A phenylalanine sits on a helix of the target, a DinB family protein from Flavobacteriia, with a leucine beside it and acidic residues to either side. The starting design, a 64-residue minibinder, laid two helices across this patch. Nothing here was made or tested in a laboratory, so all structures and outcomes are predictions.

Target sequence: MKIDKNQYAPFYETYISKSLKRGDDIIKNMQSSLEDFFLILSDIPVEKQLFTYDKDKWTIKELIVHLIDTERIMAYRALRISRNDKVDLLSFDENYFIANSIANAIPFIELLKEFSLVRKSNIAMFKGFDEEILQRRGRASGSEITVSALGFILSGHVFHHLDVIKERYL

Starting binder: MTALEERKAELRYVARKFRGYLERIEGETGDPDLLEFYIDVARMFLAVLDRTRDEIDALEEAER

Co-folded model of the target and the binder:
């Protein structure tokens, strides 16, 4: 699968690039980012779970809820576009979502379980897409995007935030 | 660090994670949902070990 810059807005370049460094197979990248998620996050000590590395930054729990939120939103876009829905799909305000969550009150193990369930659901959805569906183009947040770009964004977004956790929180 | 050395270090790291989850499984006696979750995670780590071993084998073969 080839992906080029006309398939997504420049905002997503970091995520696409991080995913493509791991390979050019959407499903394999979704699986390996789930594996990396657990390798890095399964043993976070309790004193780190609410740690922030700077003022106004998310805790690790809030960051995991952001991963879960983004997983659901991007998969919803992939579903709609896979059905040739041409409507401009709404953006979301990630900071506002986290501020209105109860992320820090949720047991850490439950956050890990939830991400795994949502990612496995999305892997199943993408396995049902053939090459024609993967090339379908729609609109989100005022920009064009393909189903295949959303597939690489799903894994790349996780790779990106796992890098942030390793570099800033651990 | 060479690619081969990096892969071998990864193998050891994942092996430690896998062992830790086996210990969680052994110690979990009262929560079947948590036990099933630990088993699922351990299964995932085993798949990573298997793939990492294949990568090491491929790198060693390429050096011959």
């Amino acid at each position: 699968m080839k992906i080029d810059k006309n398939q997504y807005a420049p905002f997503y370049e970091t995520y696409i690039s991080k995913s493509l460094k791991r390979g050019d197979d959407i499903i394999k990248n979704m699986q390996s980012s789930l594996e990396d998620f657990f390798l890095i996050l399964s043993d976070i000590p309790v004193e780190k779970q609410l740690f922030t590395y700077d003022k106004d930054k998310w805790t690790i729990k809030e960051l995991i809820v952001h991963l879960i939120d983004t997983e659901r939103i991007m998969a919803y876009r992939a579903l709609r576009i896979s059905r040739n829905d041409k409507v401009d799909l709404l953006s979301f305000d990630e900071n506002y979502f986290i501020a209105n969550s109860i992320a820090n009150a949720i047991p850490f193990i439950e956050l890990l379980k939830e991400f795994s369930l949502v990612r496995k659901s999305n892997i199943a959805m993408f396995k049902g897409f053939d090459e024609e569906i993967l090339q379908r183009r729609g609109r989100a947040s005022g920009s064009e995007i393909t189903v295949s770009a959303l597939g690489f964004i799903l894994s790349g977004h996780v790779f990106h935030h796992l890098d942030v956790i390793k570099e800033r929180y651990l | 660090m060479t690619a081969l050395e990096e892969r071998k270090a990864e193998l050891r790291y994942v092996a430690r994670k896998f062992r830790g989850y086996l210990e969680r499984i052994e110690g979990e006696t009262g929560d079947p949902d948590l036990l099933e979750f630990y088993i699922d995670v351990a299964r995932m780590f085993l798949a990573v070990l298997d793939r990492t071993r294949d990568e090491i084998d491929a790198l060693e073969e390429a050096e011959r």

The first step was Val14Ala, in the binder's first helix, where the valine rested against the target's Leu39. The predicted consequence for complex formation was essentially nil, and the valine stayed. Alanine only grazed Leu39, but the binder's Glu10 moved against that leucine, perhaps compensating.

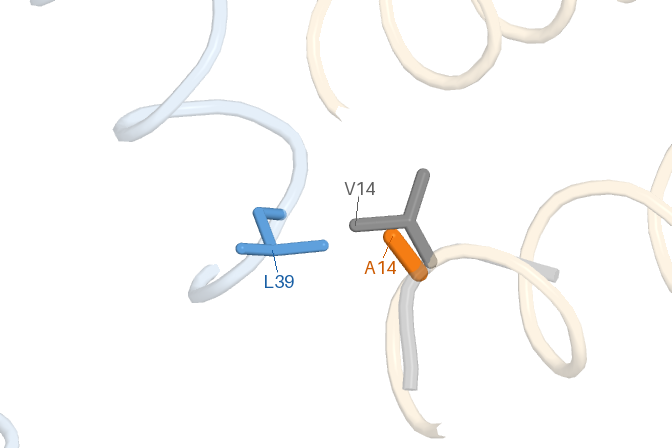
Val14Ala beside the target's Leu39, with the old side chain in gray, the new one in orange and target residues in blue. These views use one predicted model apiece and draw its polar contacts as dashes; the text counts only contacts that most of the models share.

Next came Lys17Gln. This lysine lay against the target's Leu39, hydrogen-bonded to its backbone and formed a salt bridge with Asp43. Carrying glutamine, the modelled complex appeared less stable than the starting one. The shorter, neutral side chain only brushed Ser42 and Asp43, so losing both the packing and the charge pair was the likely cost.

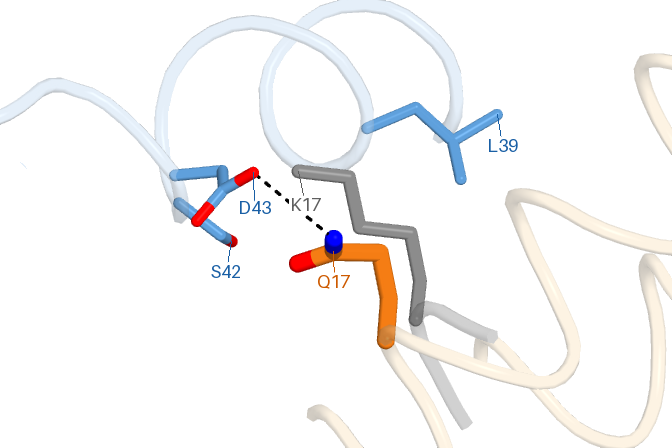
Lys17Gln with the target's Leu39, Ser42 and Asp43.

Tyr13Ile/Phe37Ser/Phe45Met replaced three aromatic residues. Tyr13 touched the target's Leu39, Phe45 touched Phe38 and Leu39, and Phe37 nestled among Phe38, Ile109, Leu112 and Lys113. If these changes were made, binding would probably be compromised. The binder shifted: Ile13 had no lasting contact, Met45 met the target's Phe38 and Ser42, and Ser37 touched Ile109 and hydrogen-bonded to Glu110. Lost nonpolar packing was a plausible cause, though no single change could be blamed.

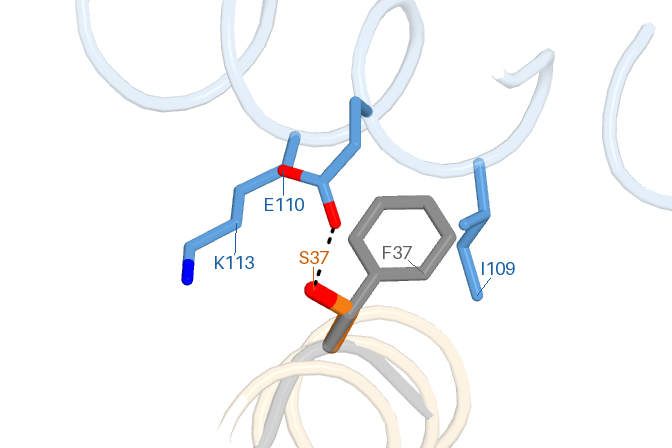
Phe37Ser near the target's Ile109, Glu110 and Lys113, with the old binder laid onto the new pose.

Glu10Pro/Arg24Glu/Phe37Glu changed the same Phe37 and two first-helix residues that only skimmed the target, Glu10 at Leu39 and Arg24 at Ser42 and Asp43. Swapped in, the trio severely impaired predicted binding. No reliable pose emerged. Proline disrupts helices, Glu24 might repel the target's Asp43, and Glu37 would bring charge into a greasy patch, so any of them could have contributed.

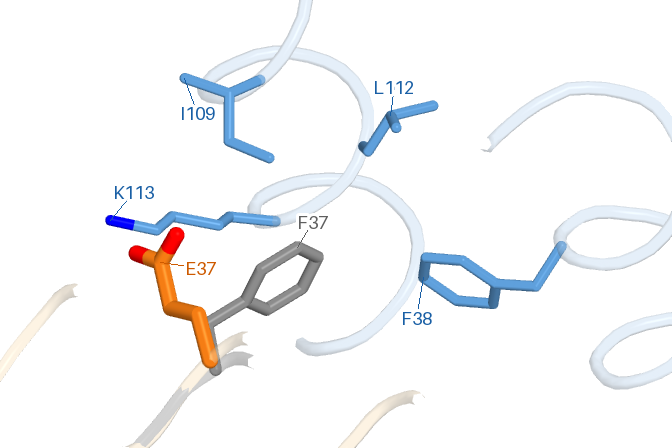
Phe37Glu with the target's Phe38, Ile109, Leu112 and Lys113, the variant laid onto the earlier pose.

Val14Leu enlarged the valine resting on the target's Leu39. This variant was predicted to bind far less strongly than the starting design. Leucine still touched Leu39, and the contacts did not explain the drop. Since alanine had been tolerated, the position may have had little room for extra bulk.

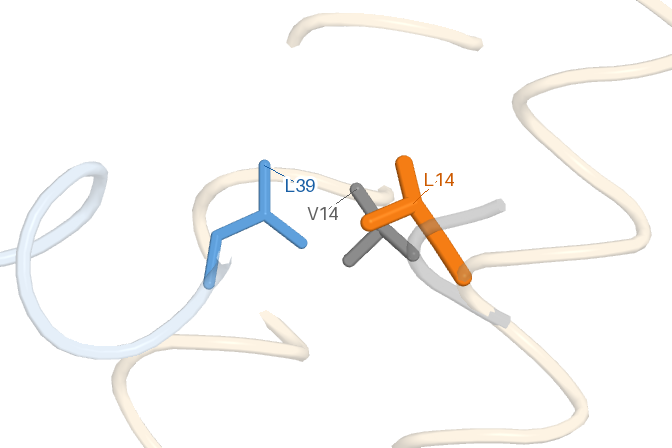
Val14Leu beside the target's Leu39.

Met44Gln altered a second-helix methionine that spanned the target's Leu34, Glu35 and Phe38. The computed effect on complex formation was a loss. Glutamine kept Leu34 and Phe38 but let go of Glu35, and the binder's Tyr13 and Lys17 lost their hydrogen bonds to Leu39's backbone. A polar amide probably suited this largely nonpolar surface less well than methionine's sulfur and methyl group.

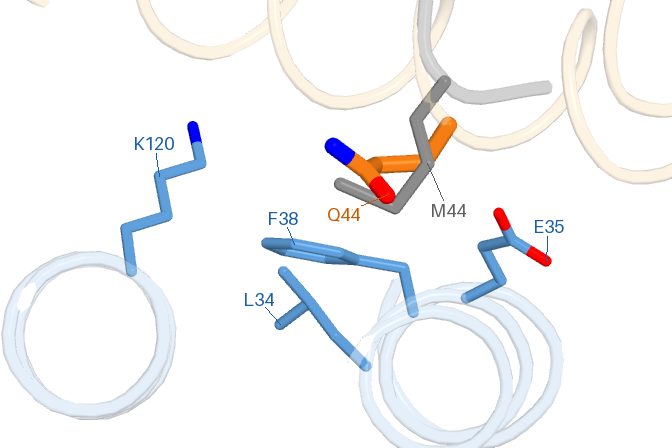
Met44Gln with the target's Leu34, Glu35, Phe38 and Lys120.

Phe45Met was then tried alone, replacing the ring that leaned on the target's Phe38 and Leu39. With it, the modelled complex appeared more stable, and this became the best design so far. Methionine kept both partners. Nearby, the binder's Tyr13 and Lys17 gave up their hydrogen bonds to Leu39's backbone, while Lys17 gained one to Ser42 and Tyr21 one to Asp43. A flexible side chain may have let the helices settle more comfortably than a rigid ring did.

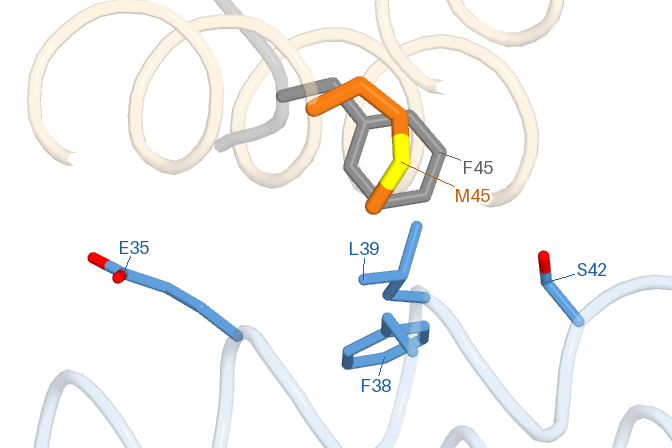
Phe45Met with the target's Glu35, Phe38, Leu39 and Ser42.

On that new background, Tyr21Met removed a first-helix tyrosine that hydrogen-bonded to the target's Ser42 and Asp43. Binding would probably be untouched, the prediction suggested, and the change was not kept. Methionine hardly reached Ser42, but the binder's Arg24 found that serine's backbone and Lys17 regained Leu39's. These polar contacts seemed interchangeable.

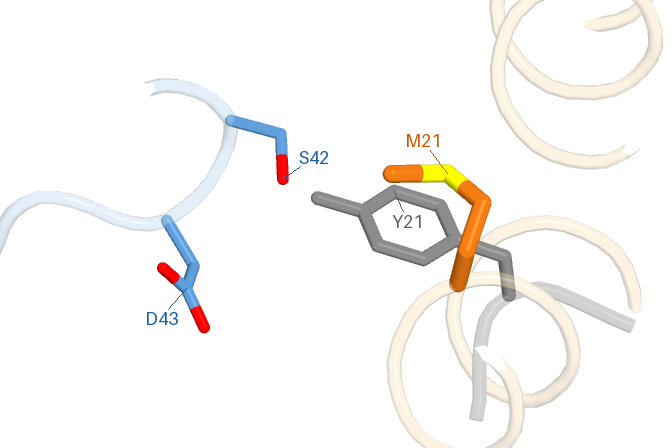
Tyr21Met near the target's Ser42 and Asp43.

In Val41Ile/Met44Thr/Arg64Gln, the second-helix Val41 had touched the target's Phe38 and Ser42, Met44 had covered Leu34, Glu35 and Phe38, and the terminal Arg64 had no steady partner. Put into the best design so far, the set sharply weakened predicted binding. Ile41 kept the valine's partners and Gln64 stayed free, while Thr44 fell short of the target's Leu34, making it the leading suspect.

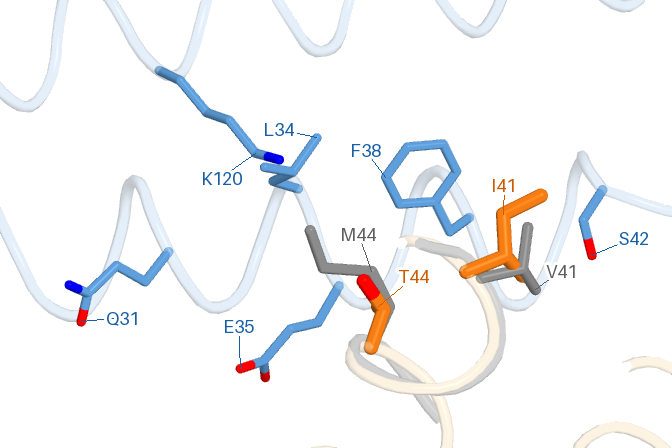
Met44Thr and Val41Ile with the target's Leu34, Glu35, Phe38 and Ser42.

Thr29Lys changed a binder loop residue with no lasting hold on the target. The variant was expected to bind about as strongly as the best design so far and was set aside. Lysine found no partner either, which probably explained the indifference.

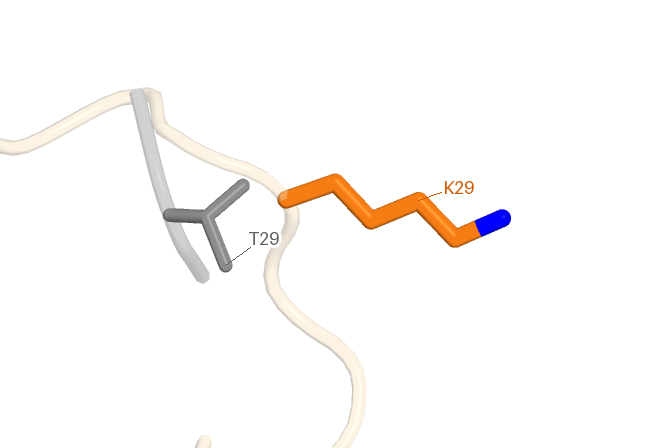
Thr29Lys, with no target residue close enough to be drawn.

Arg24Asn/Val41His/Arg51Leu took away Arg24's salt bridge to the target's Asp43, the valine on Phe38 and Ser42, and the second-helix Arg51, which paired with Glu35 and Asp36 despite lying near the target's Arg22. The predicted result for the complex was a heavy loss. The binder could not be placed with confidence. Removing the charge pairs or pushing a bulky, polar ring against Phe38 might each have done it.

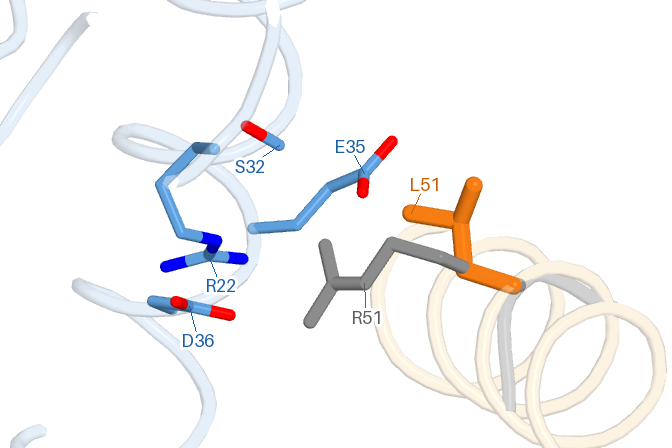
Arg51Leu with the target's Arg22, Ser32, Glu35 and Asp36, the variant laid onto the earlier pose.

Met44Thr by itself shortened the side chain lying across the target's Leu34, Glu35 and Phe38. The computed complex appeared far less stable than that of the best design so far. Threonine again missed Leu34, and the binder's Ala47 lost touch with Glu35. This change alone was enough to account for the earlier Val41Ile/Met44Thr/Arg64Gln result. Together with glutamine, it suggested that position 44 needed both length and nonpolar character.

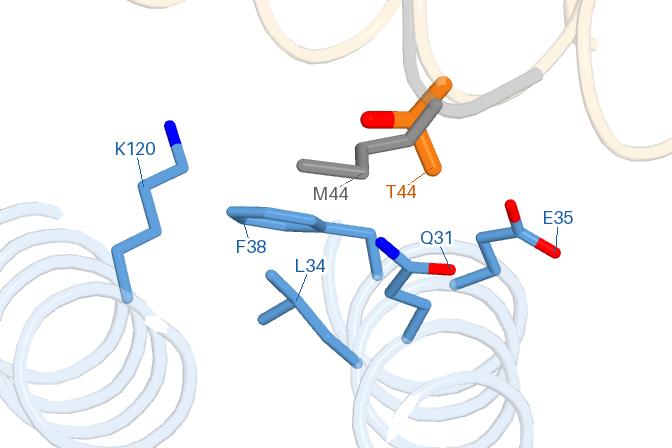
Met44Thr with the target's Leu34, Glu35 and Phe38.

Lys17Val/Arg24His/Ala47Val came next. Lys17 had touched the target's Leu39 and Ser42, both it and Arg24 had paired with Asp43, and Ala47 had rested on Glu35. Were these changes made, binding would probably stay about the same, so they were not carried forward. His24 and Val47 made no steady contact, but Val17 still pressed on Leu39. The salt bridges to Asp43 thus looked dispensable in this combination.

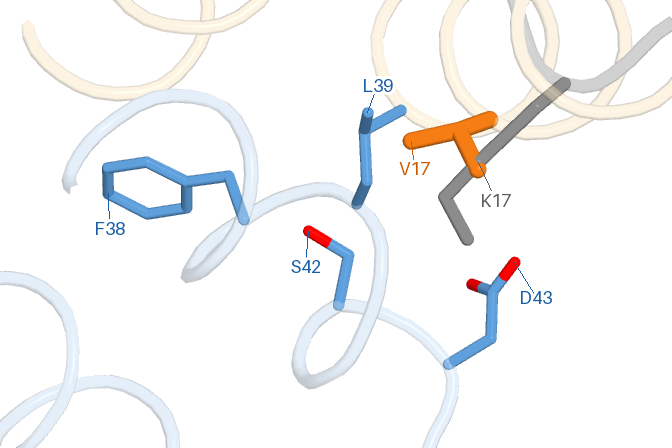
Lys17Val with the target's Phe38, Leu39, Ser42 and Asp43.

Glu10Arg/Val41Thr/Arg51Met altered the glutamate skimming the target's Leu39, the valine on Phe38 and Ser42, and the arginine paired with Glu35 and Asp36. Together they greatly reduced predicted binding. No trustworthy pose was found. As in Arg24Asn/Val41His/Arg51Leu, position 41 had turned polar and position 51 had lost its charge, and the two effects could not be separated.

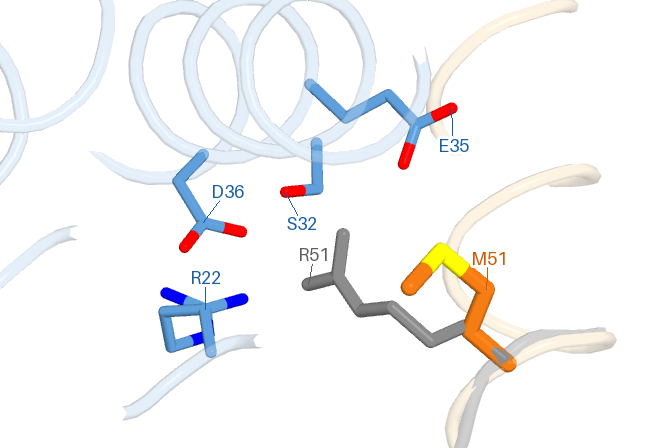
Arg51Met with the target's Arg22, Ser32, Glu35 and Asp36, the variant laid onto the earlier pose.

Lys17Gly stripped away the side chain that met the target's Leu39, Ser42 and Asp43. The variant was predicted to bind much less strongly than the best design so far. Glycine scarcely touched Leu39 or Ser42, and it also tends to loosen helices. Lysine and valine had both packed against Leu39, whereas glutamine and glycine had not, suggesting that this packing mattered more than the charge.

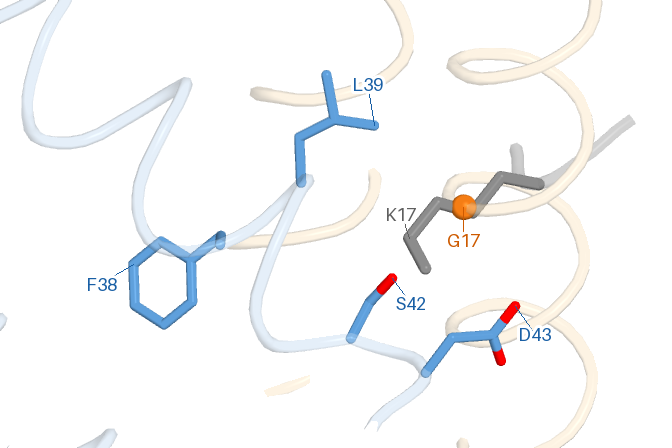
Lys17Gly with the target's Phe38, Leu39, Ser42 and Asp43.

Tyr13Phe/Tyr21Met/Val48Ala changed the tyrosine on the target's Leu39, the tyrosine bonded to Ser42 and Asp43, and a second-helix valine against Glu35. The modelled effect on complex formation was a gain, and all three were carried forward. Phe13 touched Ile40 as well as Leu39, while Met21 and Ala48 made only glancing contact. Tyr21Met had been neutral alone, so wider nonpolar packing at position 13 or less bulk at 48 may have helped, though neither was tried separately.

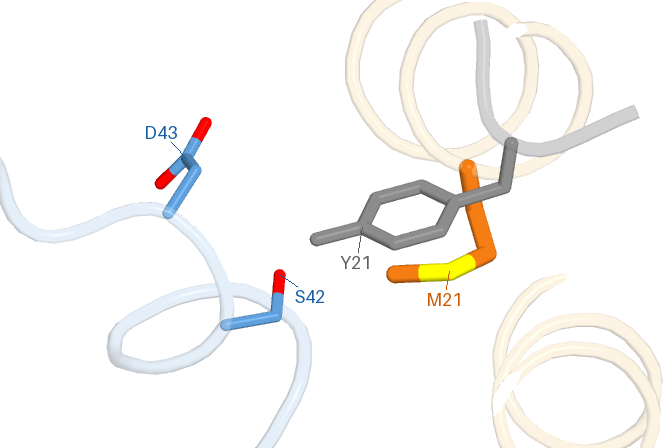
Tyr21Met near the target's Ser42 and Asp43.

Val41Ile/Met44Thr/Thr52Ile was built on that design, in which Val41 touched the target's Phe38, Met44 spanned Leu34, Glu35 and Phe38, and Thr52 had no steady partner. Carrying these changes, the predicted complex appeared far less stable. Ile41 kept Phe38 and Ile52 stayed free, but Thr44 once more missed the target's Leu34, the likeliest cause given its effect alone.

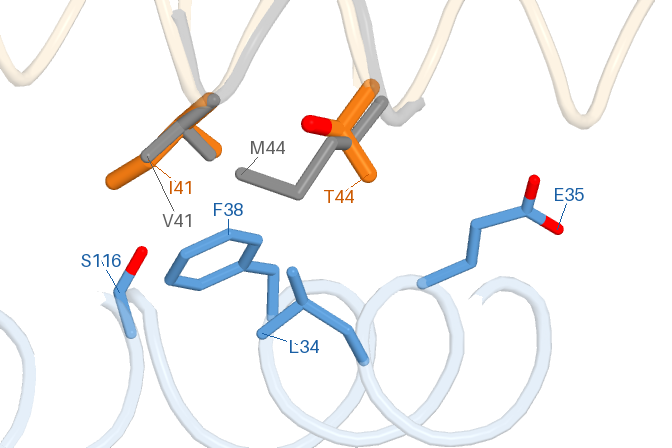
Met44Thr and Val41Ile with the target's Leu34, Glu35, Phe38 and Ser116.

Lys17His/Met45Ile/Arg51Asn replaced the lysine on the target's Leu39 and Asp43, the methionine on Leu39, and the arginine engaging Ser32, Glu35 and Asp36. With these changes, binding would probably be badly compromised. The prediction settled on no dependable pose. Disturbed packing around Leu39 and lost salt bridges were both plausible reasons.

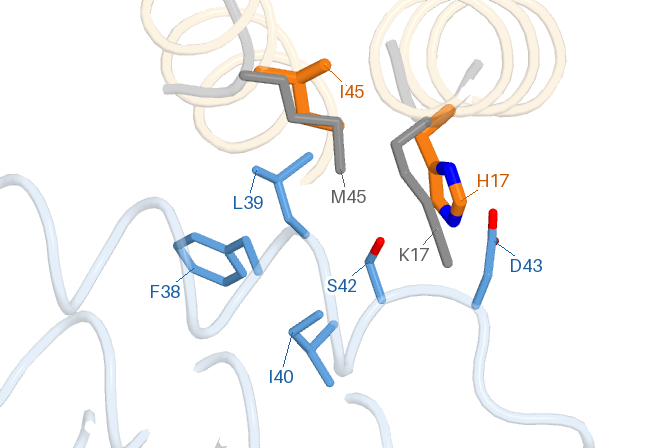
Lys17His and Met45Ile with the target's Phe38, Leu39, Ile40, Ser42 and Asp43.

The best design overall carried Tyr13Phe/Tyr21Met/Phe45Met/Val48Ala. It was predicted to bind far better than the start, with a confidently modelled interface.

Final binder: MTALEERKAELRFVARKFRGMLERIEGETGDPDLLEFYIDVARMMLAALDRTRDEIDALEEAER

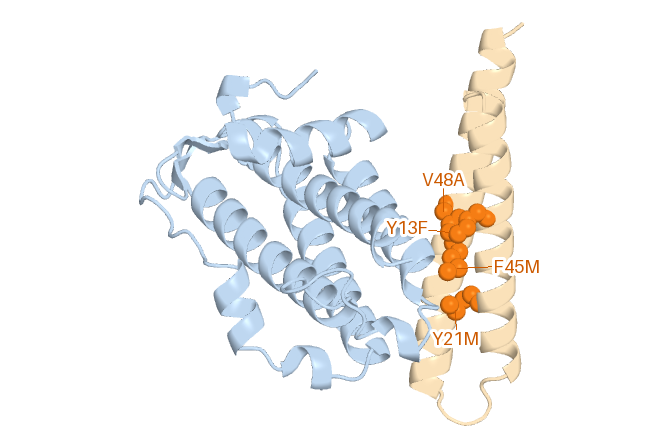
The whole final complex, with the target in pale blue, the binder in pale orange and side chains that differ from the start as orange spheres.

For this target, the predictions favored nonpolar cover over Phe38 and Leu39. Around Leu39, that meant a binder with phenylalanine at 13, something small at 14, a side chain able to pack at 17 and methionine at 45. Around Phe38, it meant a long, nonpolar methionine at 44 that also reached the target's Leu34. The binder's Val41, its Phe37 (reaching Ile109, Leu112 and Lys113) and its Arg51 (pairing with Glu35 and Asp36) also looked worth keeping, although they were only ever changed alongside other residues.

The predictions were more forgiving about polar contacts to the target's Ser42 and Asp43, and about binder position 29 in the loop. They argued against leucine at 14, glycine or glutamine at 17, and threonine or glutamine at 44, and more tentatively against polar residues at 37 or 41 and an uncharged residue at 51.